An arginine in a loop marks this site on a Bradyrhizobium thioesterase superfamily protein, alongside a stretch near the N-terminus and the C-terminal helix and tail.

Target sequence: MHQHQSSESYPLISDEKLRYADTDRLGHINNTVFAMLFETGYVELLYGDRAPKIDEQSLFRPTQLTIEFLGETAWPGAVKIGTRVREIRDSSVDLEQAMFQEHRCVATAKCTATLFNVATGQPCSLPPIVQHYLEQSLGST

Starting nanobody (VHH): QVQLVETGGGLVQPGGSLRLSCTASGFIFKDFAMTWYRQAPGKQRELVAVILPNADKANYTDSVRGRFTISRDNTKNMVYLQMNSLKPEDTAVYYCNVGLRKSWGQGTQVTVSS

Every structure and binding effect here is a prediction, presumably reasonable but never measured. Numbering runs sequentially along each chain, without an antibody scheme.

That arginine, target R50, initially meets the binder's framework Y37 and W104, along with N97 and the backbone of L100 and R101 in CDR3. Each design is compared with the parent, the best design so far.

## Design 1: positions 52 and 99

L52->H with G99->L leaves predicted binding about the same, and the parent stays. In CDR2, histidine only grazes target E135, as leucine did. In CDR3, L99 packs against target P11, R50, Q136 and S137, where glycine made little contact. However, the pose shifts and binder Y37 loses its hydrogen bond to target Q136, so gains and losses may cancel.

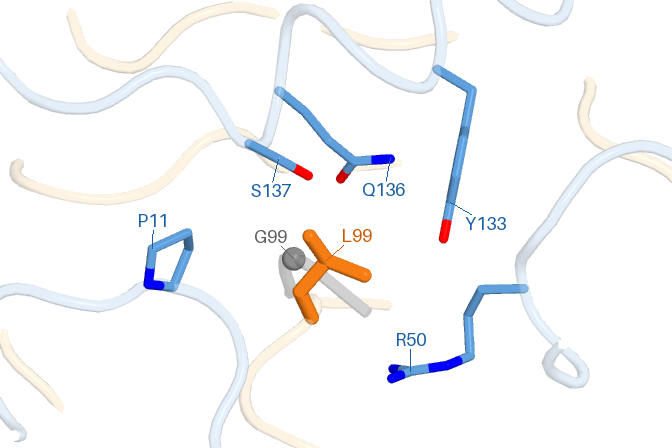
G99->L with the old binder laid onto the new pose: old side chain gray, new one orange, and target P11, R50, Y133, Q136 and S137 blue. These views use one predicted model apiece and draw its polar contacts as dashes; the text goes by what most predictions agree on, which may be fewer bonds.

## Design 2: positions 30, 31 and 102

K30->T, D31->E and K102->R are strongly disfavored by the calculation. The two CDR1 residues make little contact in the parent, whereas K102 in CDR3 forms a salt bridge with target E44 and hydrogen-bonds to the target's I13 backbone. Arginine keeps the charge but may fit that geometry poorly, though no reliable pose emerges to check this.

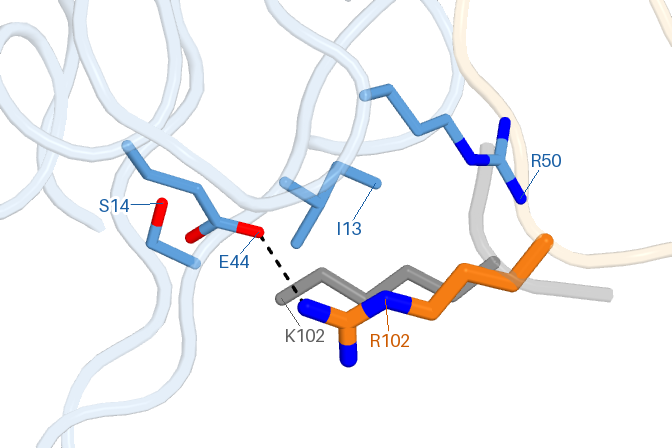
K102->R beside target I13, S14, E44 and R50.

## Design 3: positions 52 and 58

L52->R with A58->T gives a better predicted binder, which becomes the parent. Where leucine only brushed target E135, the longer, positively charged arginine forms a salt bridge with it and lies against target L138. Binder L47 and V50 gain packing against target H132, although binder K102 loses its bond to target I13. Position 58 makes no lasting contact either way, so R52 is the likelier contributor.

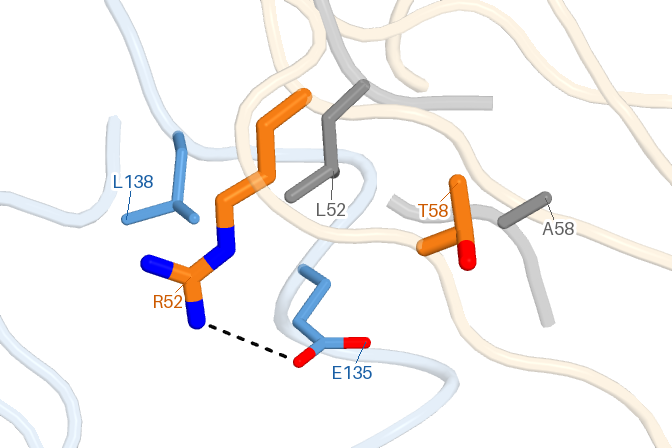
L52->R and A58->T with target E135 and L138.

## Design 4: positions 31, 32 and 99

The predicted effect of D31->L, F32->M and G99->V is strongly negative. In the parent, D31 now pairs backbone to backbone with target S140, and F32 rests against target S9, Y10 and P11. The variant cannot be placed with confidence. Losing the flat ring could matter, as could putting a branched residue in place of flexible glycine.

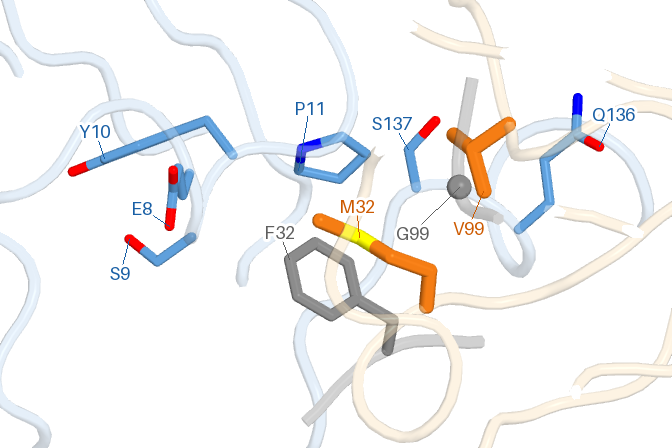
F32->M and G99->V near target S9, Y10, P11 and Q136.

## Design 5: positions 31 and 52

D31->N with R52->W is far inferior by the score. The parent's R52 engages target E135 and L138, and a rigid, bulky indole may not fit where the flexible arginine does. Asparagine could in principle keep the backbone bond to target S140, so suspicion falls more on tryptophan, though the new pose is uncertain.

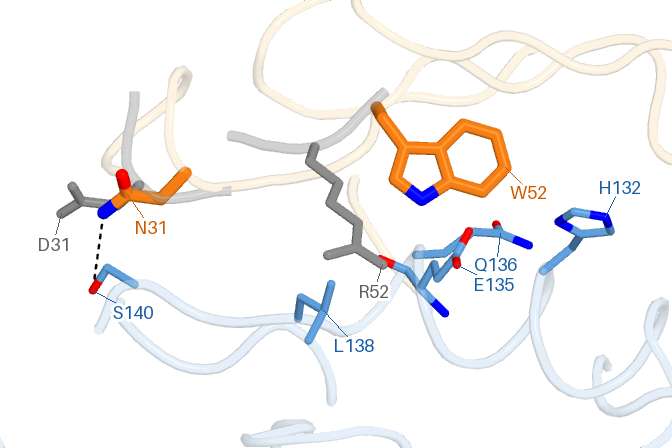
D31->N and R52->W with target E135, L138 and S140.

## Design 6: positions 50 and 59

V50->S and N59->D make a much poorer predicted binder. Both parent residues sit in CDR2 against the target helix: V50 contacts its H132, E135 and Q136, while N59 touches H132 and hydrogen-bonds to E135. No dependable pose results. Serine offers less packing surface, and aspartate would put a negative charge beside acidic E135.

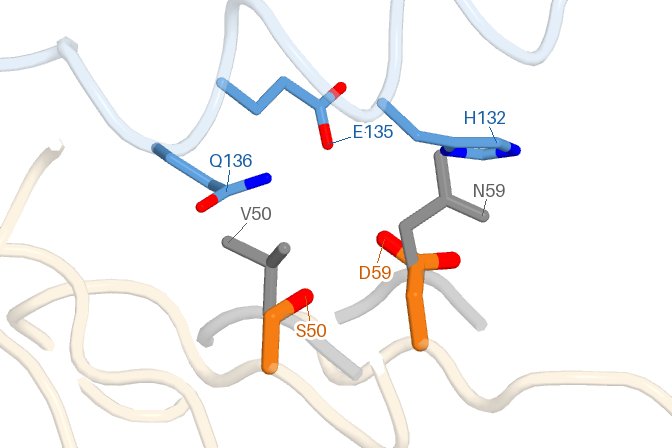
N59->D and V50->S near target H132, E135 and Q136.

## Design 7: positions 35, 59 and 100

The calculation heavily disfavors T35->I, N59->D and L100->V. In the parent, T35 in CDR1 touches target Q136, and L100 nestles among target L12, Y133 and Q136. The shorter valine may not span that patch, and aspartate may again repel target E135. With the binding mode unresolved, neither explanation is established.

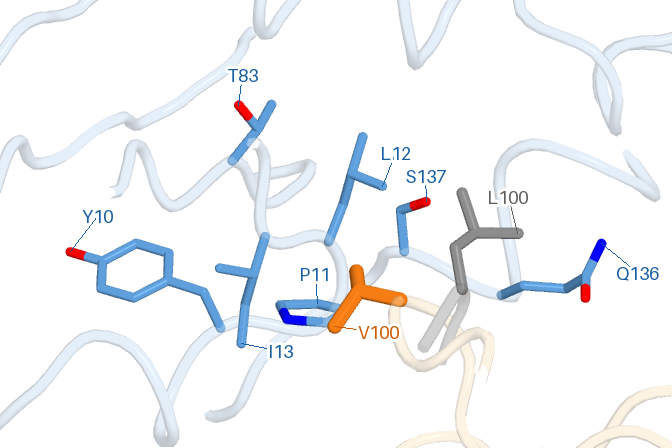
L100->V laid onto the parent's pose, near target P11, L12 and Q136.

## Design 8: positions 32, 57 and 101

F32->V, K57->Y and R101->Y have a large negative predicted effect. In CDR3, Y101 keeps only the backbone bond to target R50, giving up arginine's salt bridge to target E8, packing against I13 and backbone pairing with P11. V32 holds target S9 but loses Y10 and P11.

Y57 gains contacts with target E135 and L138, and binder I28 picks up target E8, but binder R52 loses its salt bridge. The new contacts apparently cannot offset such widespread losses.

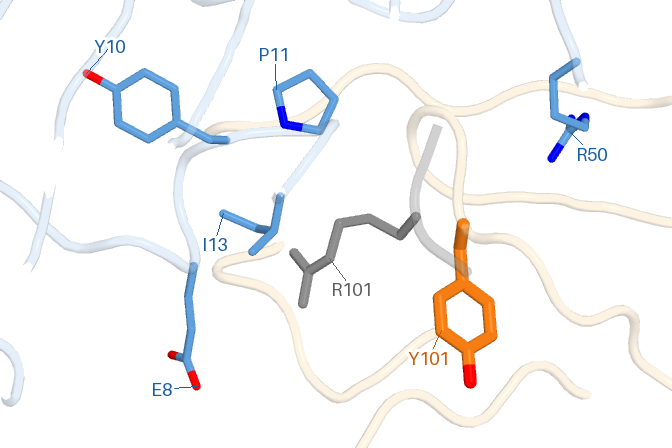
R101->Y with target E8, P11, I13 and R50.

## Design 9: positions 31, 50 and 56

D31->N, V50->T and D56->S are favored by the calculation, and all are carried forward. Threonine has valine's branched shape plus a hydroxyl, so binder T50 still packs against target E135 and Q136 while hydrogen-bonding to H132. Binder T35 also gains a hydrogen bond to target Q136.

N31 retains the contacts with target S140, and position 56 stays out of steady contact. Removing these negative charges may also help near an acidic helix, so the credit cannot go to threonine alone.

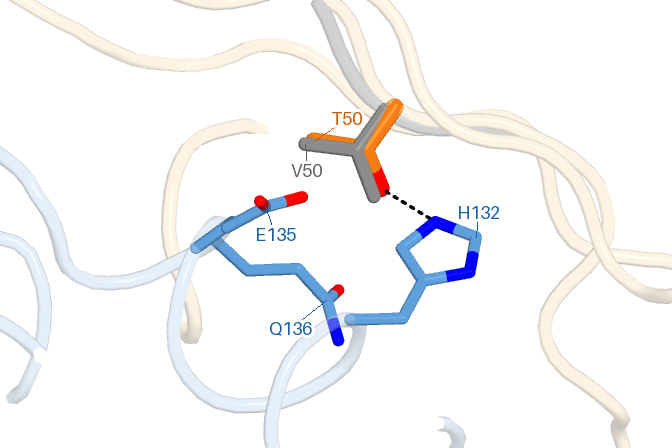
V50->T beside target H132, E135 and Q136.

## Design 10: positions 100 to 102

With L100->Y, R101->M and K102->N, the design is far inferior by the score. In the parent, this CDR3 stretch packs against target L12 and Y133 and forms salt bridges with target E8 and E44. The swaps enlarge the packing residue and remove both positive charges, either of which might explain why no convincing pose remains.

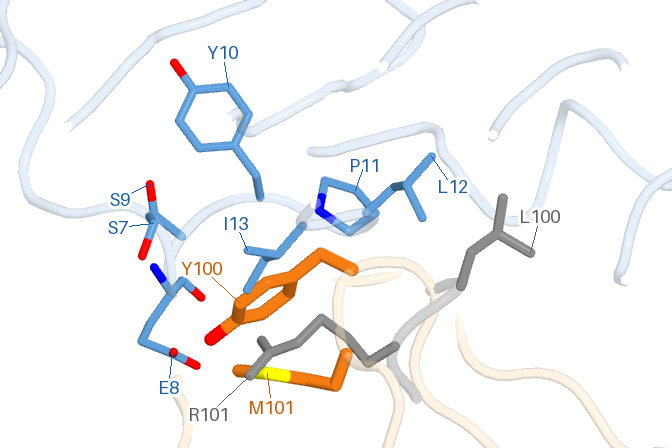
L100->Y and R101->M laid onto the parent's pose, with target E8, P11, L12 and I13.

## Design 11: positions 59 and 97

N59->S plus N97->Y yields a much poorer predicted binder. The parent's N97 hydrogen-bonds to target R50, and a tyrosine might crowd that arginine. Serine may also be too short to reach target H132 as N59 does. The variant's placement is too doubtful to distinguish these possibilities.

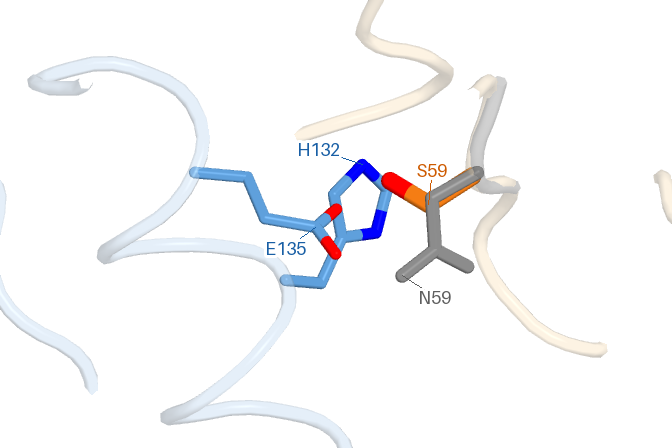
N59->S laid onto the parent's pose, beside target H132 and E135.

## Design 12: positions 50, 59 and 97

T50->N, N59->A and N97->Y are strongly disfavored by the calculation. The CDR2 swaps replace residues that contact target H132 and E135, and no trustworthy pose is found. Tyrosine at 97 recurs from the previous design, which casts suspicion on it, but both designs also shrink residue 59.

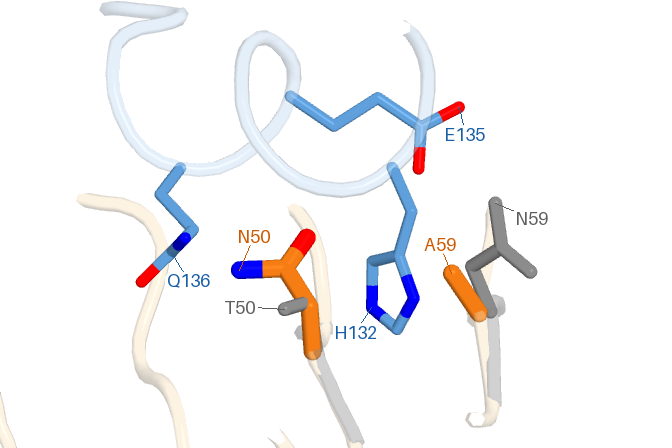
T50->N and N59->A laid onto the parent's pose, with target H132, E135 and Q136.

## Design 13: positions 50, 53 and 100

For T50->I, P53->A and L100->E, the predicted effect is sharply negative. Isoleucine lacks the hydroxyl that T50 offers target H132, while P53 only skims target L138 and S140. Glutamate would bring a charge into leucine's place beside target L12 and Y133. That seems costly, although the modelled complex is too uncertain to confirm it.

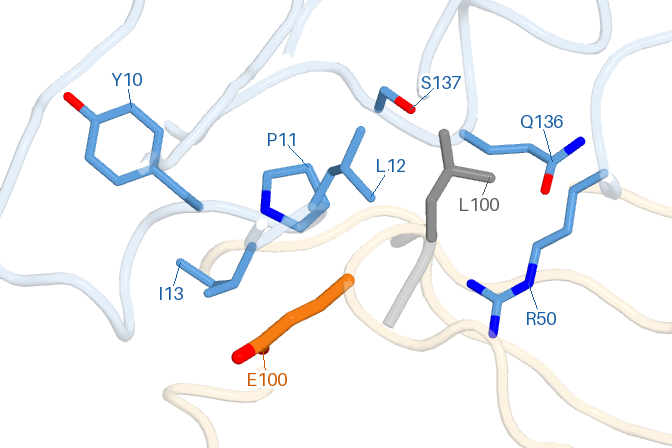
L100->E near target P11, L12, R50 and Q136.

## Design 14: positions 32, 53 and 99

F32->I, P53->S and G99->F produce a design far inferior by the score. It loses the ring against target P11, loses proline's constraint on CDR2 and adds bulk near target Q136. No clear pose survives. Since design 1 accommodates leucine at 99 with a shift, added bulk is only a tentative explanation.

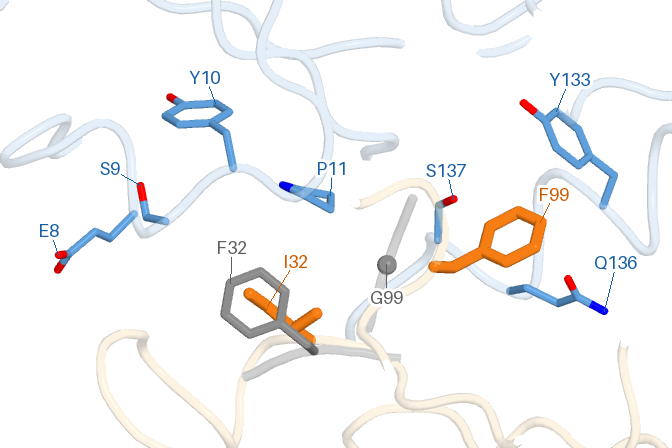
G99->F and F32->I with target S9, P11, Y133 and Q136.

## Design 15: positions 32, 52 and 59

F32->H, R52->H and N59->H are superior by the score and are kept. H32 retains target P11 and trades S9 and Y10 for G139. H52 still packs against target E135 and L138, without the salt bridge, and H59 stays against target H132, without asparagine's hydrogen bonds.

Elsewhere, binder A33 gains a backbone pairing with target L138, binder V98 meets target P11, and binder Q1 bonds to target E8, while binder T35 loses its hydrogen bond. A better fit along the target's tail may outweigh the lost polar contacts, but no single histidine can be credited.

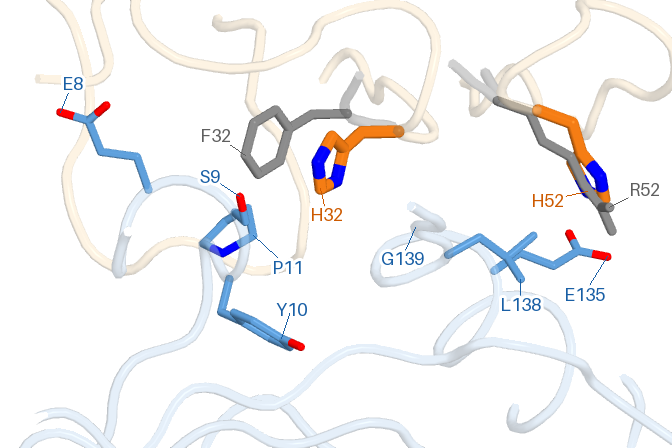
F32->H and R52->H with target P11, E135, L138 and G139.

## The resulting binder

Design 15 is the best overall and a far better predicted binder than the start, with a confidently modelled interface. It carries D31->N, F32->H, V50->T, L52->H, D56->S, A58->T and N59->H.

Final sequence: QVQLVETGGGLVQPGGSLRLSCTASGFIFKNHAMTWYRQAPGKQRELVATIHPNASKTHYTDSVRGRFTISRDNTKNMVYLQMNSLKPEDTAVYYCNVGLRKSWGQGTQVTVSS

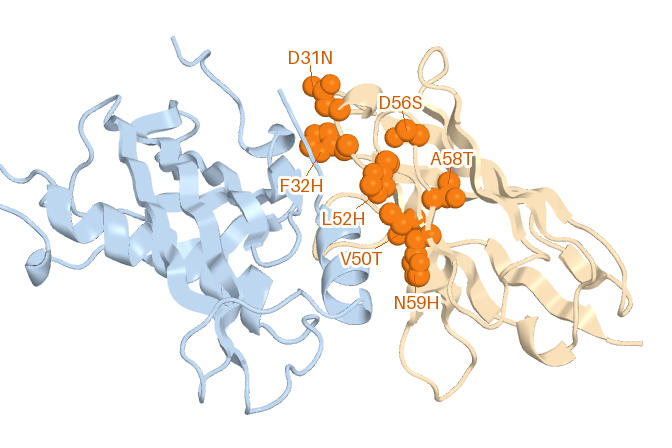
The whole final complex, with the target pale blue, the binder pale orange and side chains that differ from the start as orange spheres.

In CDR3, the predictions favor keeping hydrophobic L100 against target Y133 and Q136, K102 paired with target E44, and R101, which ends up against target P11. Binder Y37 and W104 supply aromatic side chains around target R50, though neither is varied here.

Facing the target helix, they favor a small, branched, polar threonine at binder position 50 and compact histidines at 52 and 59. In CDR1, they favor a ring at 32 against target P11, with the backbones of 31 and 33 bonding to the target's tail.

The swaps to avoid are those seen in disfavored designs, notably aspartate at 59, tryptophan at 52, tyrosine at 97, non-aromatic residues at 32 and replacements at 100 to 102. Every design combines swaps, so each single-position preference remains an inference.